# Exploring a nanobody interface with bacteriophage lambda head decoration protein D

The starting design was a nanobody that met its target, bacteriophage lambda head decoration protein D, with all three CDR loops.

Target sequence: MPVLYETRRAGDFVLSEANGNLSRESIVIDSGVHLPGTVLGKVTATGKFVALAPAATDGSQTAAAVLRARADATDGDVNAVGYVRLAEVRADLLVWPAGIADEDKTEALQALAGAFLVAR

Starting nanobody: QVQLQESGGGLVQAGGSLRLSCAASGRTSSIYNMGWFRQAPGKEREFVAAIYRRSGITYDADSVKGRFAISRDNAKNTVYLQMNSLKPEDTAVYYCAASLYSASPENEEFYAYWGQGTQVTVSS

A model of the two together, with the target as the first chain:
Amino acid sequence: MPVLYETRRAGDFVLSEANGNLSRESIVIDSGVHLPGTVLGKVTATGKFVALAPAATDGSQTAAAVLRARADATDGDVNAVGYVRLAEVRADLLVWPAGIADEDKTEALQALAGAFLVAR
Amino acid sequence: QVQLQESGGGLVQAGGSLRLSCAASGRTSSIYNMGWFRQAPGKEREFVAAIYRRSGITYDADSVKGRFAISRDNAKNTVYLQMNSLKPEDTAVYYCAASLYSASPENEEFYAYWGQGTQVTVSS
Repeated sequence: MPVLYETRRAGDFVLSEANGNLSRESIVIDSGVHLPGTVLGKVTATGKFVALAPAATDGSQTAAAVLRARADATDGDVNAVGYVRLAEVRADLLVWPAGIADEDKTEALQALAGAFLVAR
Repeated sequence: QVQLQESGGGLVQAGGSLRLSCAASGRTSSIYNMGWFRQAPGKEREFVAAIYRRSGITYDADSVKGRFAISRDNAKNTVYLQMNSLKPEDTAVYYCAASLYSASPENEEFYAYWGQGTQVTVSS
């Protein structure tokens, strides 16, 4: 198992969030293994979340959440928690697709900031 | 649960080209990215290139950027490594690998499935 999986803890990227559950939502992850801090897009047709996929056309190209805890959906969909609004996060702890263009990263951060989820 | 089979290796002169293929079988729906690594004699295995199966985003090692291109055919569960402008330094066993993780495709520790490898030899 990768050592990096063992060192990331749930919510380690969060600098601040709103009271109660205002910043968090229950979400469904549809495939893959994802680390805390993964920037997620939402597939419009299913309402399920996947790692941000710039150049997709199914909705997952638009950043919609940041994953709180490791999620393993390799044996089917899993329930998880995502930060979707009203939070400050460490930009250096967000997890992106390797090779993502700077412009796409900027667009993703702007989309999150529109819901007051701000990377610092 | 995932089996990987490389093909396309061989002997080529410097400046030439080769195309490697890697066919995945078994439980391929769980694969998030696929990559190529290589190992020259006496050296540690190193990352070459990777592709995210869903988005098609690619990520190449600096040593091969501009010369190698990874691509995919999801209908065939196959990835390809087009290798151009080959140099003797590119001589290595090339391994196909598959990861279930969305993160860090350059880190071989995230890859659970590996092919047997295919030899590429670039002569001067």

Numbering is sequential along each chain, with no antibody scheme. CDR3 paired backbone to backbone with target V33 and covered neighboring H34 and L35. CDR1 lay against that same loop and reached target T74 and D75, while CDR2 spanned the target loops around A53 and A98. All structures here were modeled, and every binding outcome is a prediction drawn from them, not a measurement.

## Round 1: A103I

A103 in CDR3, which rested against target L35, became isoleucine. The variant was predicted to leave the nanobody far less able to bind. No reliable pose emerged, perhaps because isoleucine needed more room than the site offered.

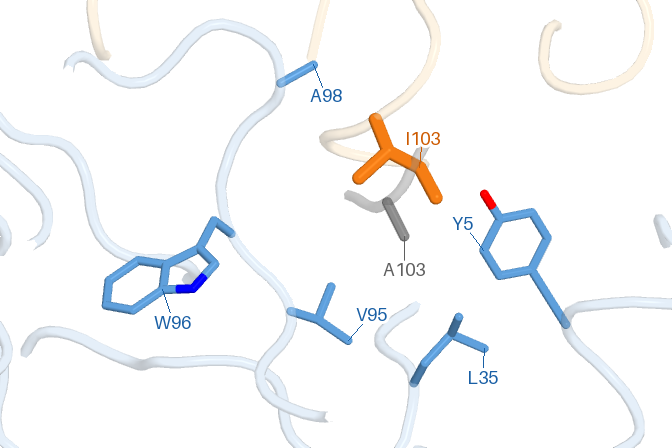
A103I near target L35 and V95, with the old side chain gray, the new one orange and target residues blue. Throughout, dashed lines are the polar contacts of just the one model drawn; the text follows the consensus of the predictions, so the two can differ.

## Round 2: Y32K and L100P

Lysine replaced CDR1's Y32, which lay against target S31, G32 and H34 and hydrogen-bonded to the A51 backbone. Proline replaced CDR3's L100, a backbone partner of target V33. In predicted binding, this design fell far below the start. It had no dependable pose. Proline lacks a backbone NH and lysine cannot pack like a ring, so either could have been responsible.

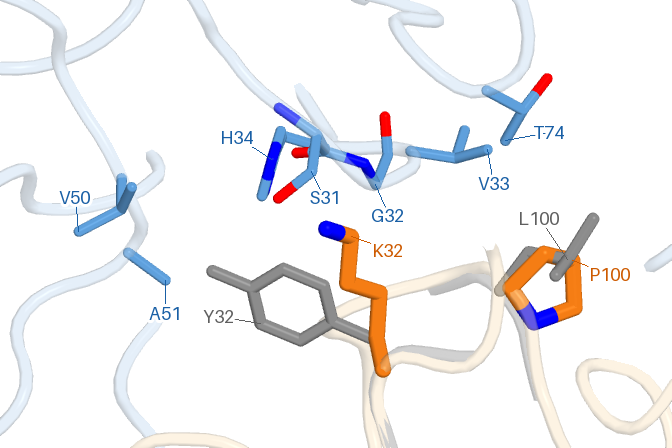
Y32K and L100P laid onto the earlier pose, near target V33, H34 and A51.

## Round 3: Y32M and E109F

Methionine replaced the Y32 ring beside target H34, and phenylalanine replaced CDR3's E109, which grazed target M1. Computed binding was greatly diminished. The model could not place the nanobody with confidence, leaving the lost tyrosine only a suspect.

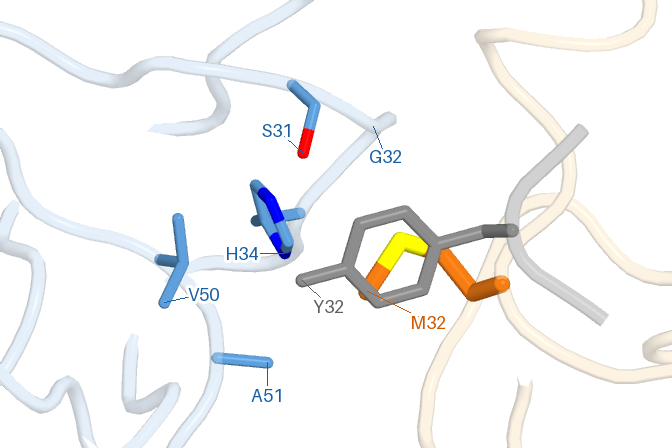
Y32M near target G32, H34 and A51.

## Round 4: Y52F and S104R

CDR2's Y52, which touched target P97 and hydrogen-bonded to the A98 backbone, became phenylalanine. CDR3's S104, with no lasting contact, became arginine. Introducing both was expected to lower binding sharply. No convincing complex formed, and the missing hydroxyl or the bulky new charge might explain why.

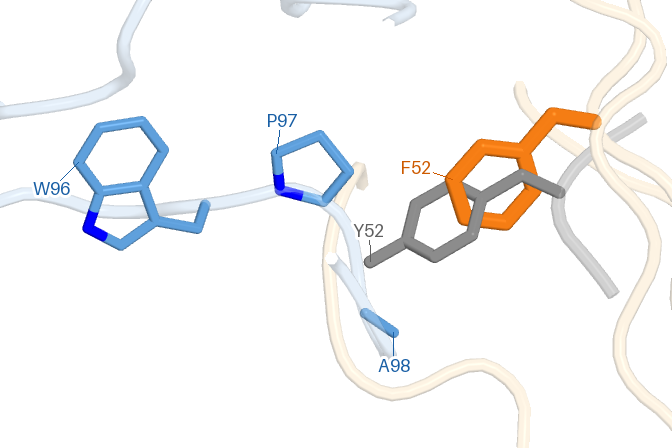
Y52F beside target W96, P97 and A98.

## Round 5: I57S and P105G

Serine replaced CDR2's I57, which sat against target P54, P97 and G99, and glycine replaced CDR3's P105, which leaned on target A98. The variant was predicted to bind better, and both replacements were carried forward. S57 only brushed target A55, and G105 target A98. Lighter contact did not explain the gain, though the loops may have settled more freely.

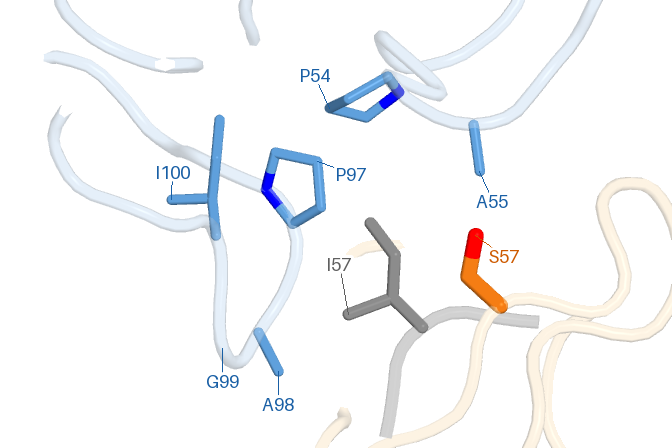
I57S near target P54, A55, P97 and G99.

## Round 6: S102Y

Tyrosine replaced CDR3's S102, which paired with the target V33 backbone and hydrogen-bonded to target H34. This design greatly underperformed the best design so far in modeled binding. Its placement was uncertain, plausibly because a large ring could not fit where serine had tucked in.

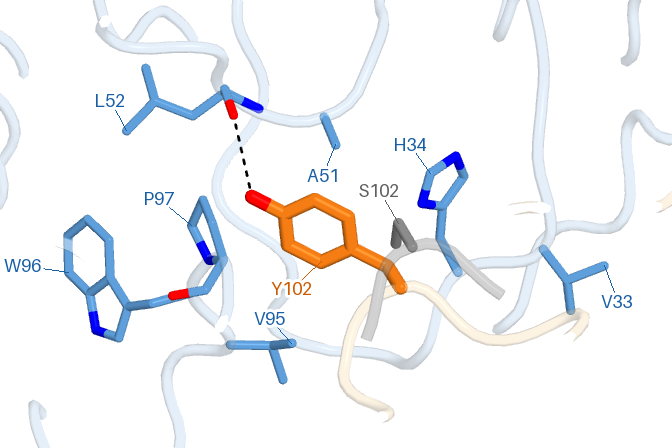
S102Y among target V33, H34, L52 and P97.

## Round 7: S30T and F110N

CDR1's S30, against target T74, became threonine, and CDR3's F110, against target Y5 and L35, became asparagine. Predicted binding was much reduced. T30 kept its contact, but N110 only skimmed target V3 and Y5. The pose shifted, and binder Y101 lost its hydrogen bond to target R70. Lost aromatic packing seemed the likelier cause, though it was not isolated.

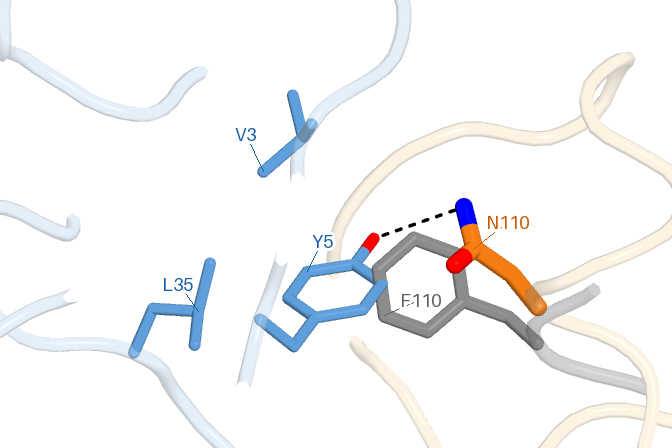
F110N near target V3, Y5 and L35.

## Round 8: Y32M and Y59F

Y32, bonded to target A51, again became methionine, while CDR2's Y59, against target A98 and G99, became phenylalanine. Introducing the pair lowered computed binding steeply. M32 retained only target G32, and F59 only target G99. Binder S55 gained packing against target A53, but binder Y52, R54 and S102 each lost an interaction, suggesting a wider loosening.

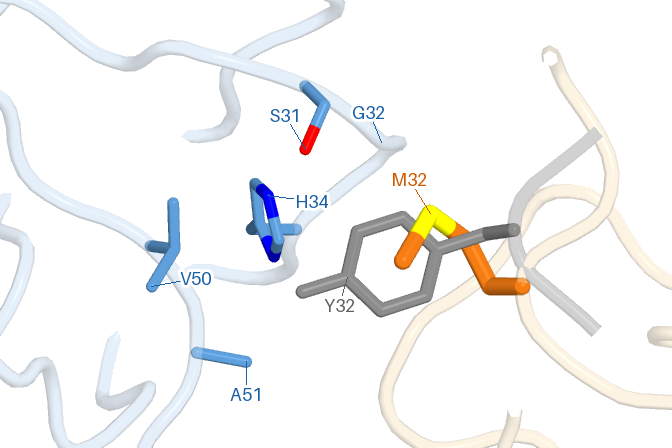
Y32M beside target S31, G32, H34 and A51.

## Round 9: S55D

Aspartate replaced CDR2's S55, which scarcely reached target A53. The variant was predicted to leave the nanobody better able to bind, and it was kept.

D55 nestled against target A53, A55 and A56 and hydrogen-bonded to the A55 backbone. A carboxylate suits an exposed backbone NH, which probably helped. Binder Y52 switched its hydrogen bond from target A98 to the target L52 backbone, and binder S30 gained one to target G32. Together these apparently outweighed losses that included binder R54's salt bridge to target D30.

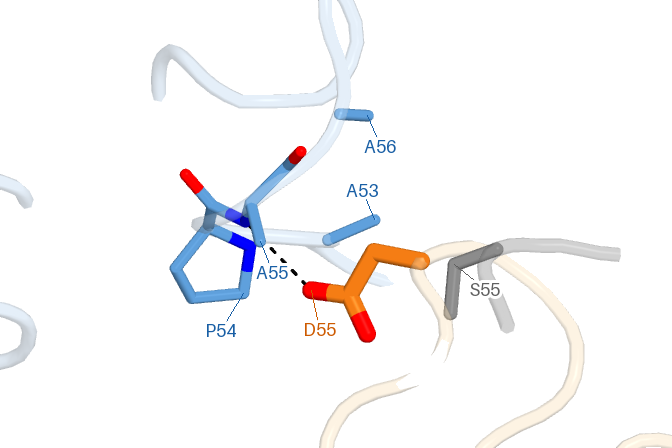
S55D beside target A53, P54, A55 and A56.

## Round 10: A103V and N107K

In CDR3, valine replaced A103, by now only grazing target L35 and V95, and lysine replaced N107, which had no regular partner. The design roughly matched the best design so far in predicted binding and was not kept. V103 met both target residues more fully, while K107 stayed free. Valine seemed to fit, without evident benefit.

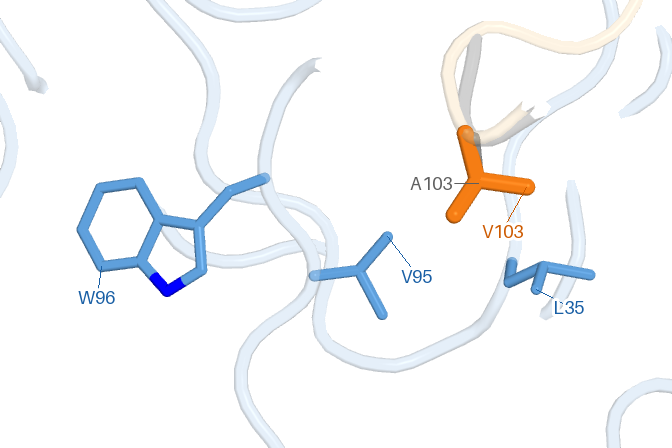
A103V near target L35, V95 and W96.

## Round 11: S104G and N107K

S104 became glycine and N107 became lysine; neither original residue had held the target consistently. Modeled binding was enhanced, and both replacements were carried forward. G104 made no stable contact, and K107 just brushed target L4 and Y5. The contacts explained little. Glycine may have eased the CDR3 turn, but it was never tried alone.

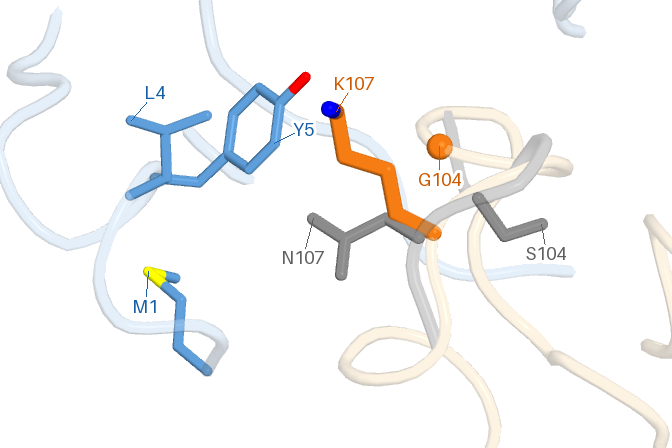
N107K and S104G with target M1, L4 and Y5.

## Round 12: Y52L and L100V

Leucine replaced Y52, which touched target L52, A53 and P97, and valine replaced L100, which met target V33 and T74. Introducing them was expected to lower binding. V100 preserved the backbone pairing and added packing against target V33. The new leucine reached only target A53 and could not supply tyrosine's hydrogen bond, making it the likelier cause. Binder S30 also lost its bond to target G32.

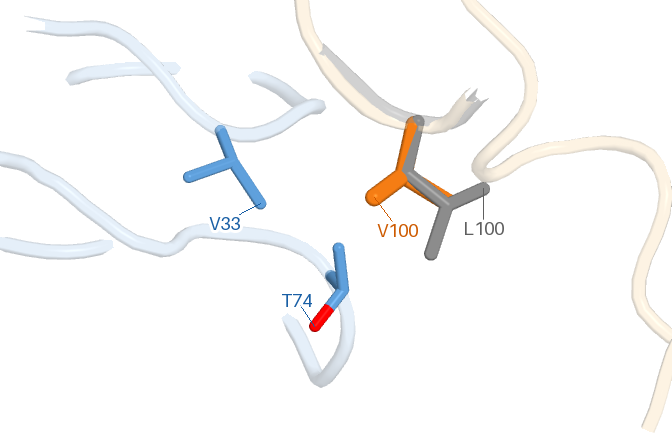
L100V beside target V33 and T74.

## Round 13: D55G and F110L

Glycine replaced D55, bonded to the target A55 backbone, and leucine replaced F110, which covered target P2, Y5 and L35. The variant was predicted to bind less well. G55 hardly reached target A55, and L110 kept only target Y5. Both patches thinned, so either may have contributed.

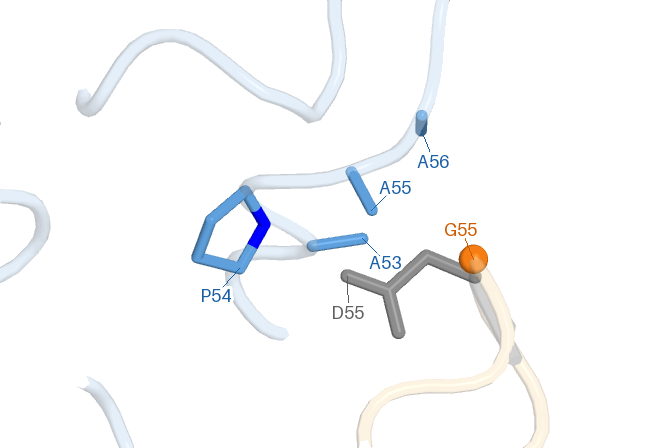
D55G near target A53, A55 and A56.

## Round 14: Y52V and Y101F

Y52, bonded to target L52, became valine. CDR3's Y101, which lay against target P2, V33 and L35 and hydrogen-bonded to R70, became phenylalanine. This design trailed the best design so far in computed binding. V52 merely grazed target A98, while F101 kept target V33 and L35 but lost P2 and R70. Both missing hydroxyls may have mattered, as may contacts lost by binder S30, Y59 and E109.

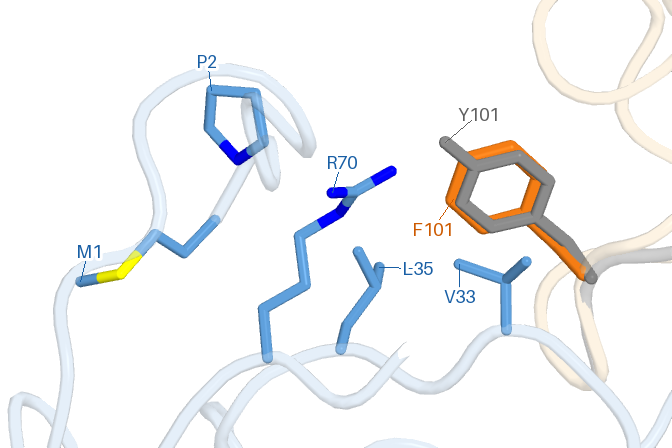
Y101F among target P2, V33, L35 and R70.

## Round 15: R54Y and A103D

Tyrosine replaced CDR2's R54, which touched target V50 and A53 and formed a salt bridge with D58. Aspartate replaced A103, next to target L35. Predicted binding was severely diminished, and no trustworthy pose remained. Removing the salt bridge and putting a charge against leucine were both plausible causes.

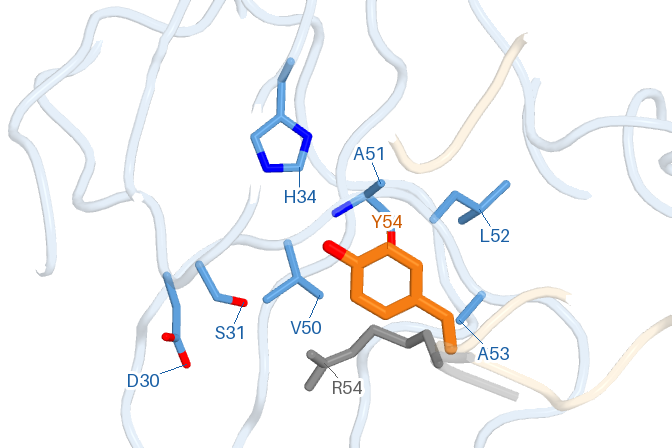
R54Y laid onto the earlier pose, near target D30, V50 and A53.

## Round 16: Y32F and G105S

Phenylalanine replaced Y32, still bonded to the target A51 backbone, and serine replaced G105, in light contact with target A98. Introducing both lowered modeled binding greatly. F32 lay against target S31, G32 and H34 without the hydrogen bond, and S105 still skimmed target A98. Binder A103 lost target L35, and binder F110 lost target P2. The absent hydroxyl was a likely factor, although serine could also have reshaped CDR3.

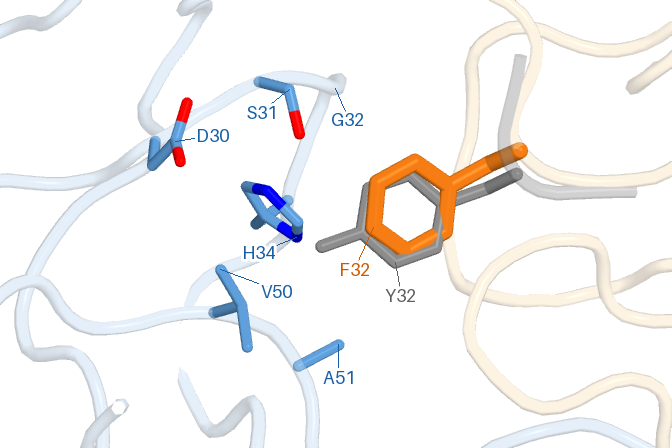
Y32F near target S31, G32, H34 and A51.

## The design with S55D, I57S, S104G, P105G and N107K

The best design overall came from round 11. It had a confidently modeled interface and was predicted to bind far better than the start.

Final nanobody: QVQLQESGGGLVQAGGSLRLSCAASGRTSSIYNMGWFRQAPGKEREFVAAIYRRDGSTYDADSVKGRFAISRDNAKNTVYLQMNSLKPEDTAVYYCAASLYSAGGEKEEFYAYWGQGTQVTVSS

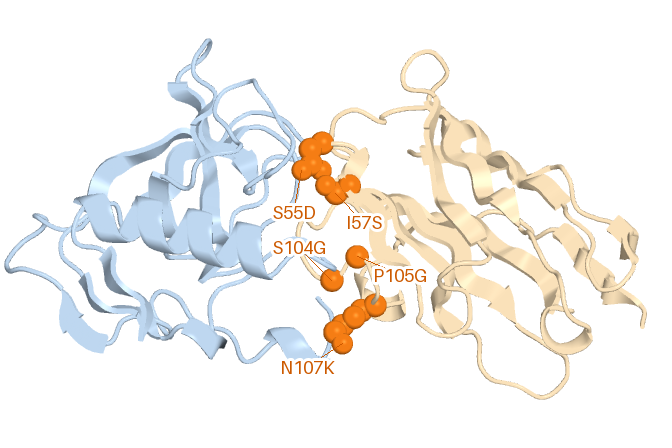
The whole final complex, with the target pale blue, the nanobody pale orange and side chains that differ from the start as orange spheres.

## What this target wants from a binder

The predictions favored hydrogen bonds to the target's exposed backbone: binder L100 and S102 to V33, Y32 to A51, Y52 to L52, and D55 to A55. Of the retained replacements, only S55D earned credit alone. Around that core, the favored design kept aromatic Y101 and F110 over target P2 and L35, and basic R27 and R54 opposite target D75 and D58.

The models also favored small residues in the binder's loops: serine at 57 and 102, alanine or perhaps valine at 103, and glycine at 104 and 105, alongside lysine at 107. The clearest things to avoid were tyrosine at 102 and isoleucine at 103. Every design replacing binder Y32, Y52 or F110 also lost predicted binding, although each carried a second replacement, so keeping those rings and both tyrosine hydroxyls was the safer choice.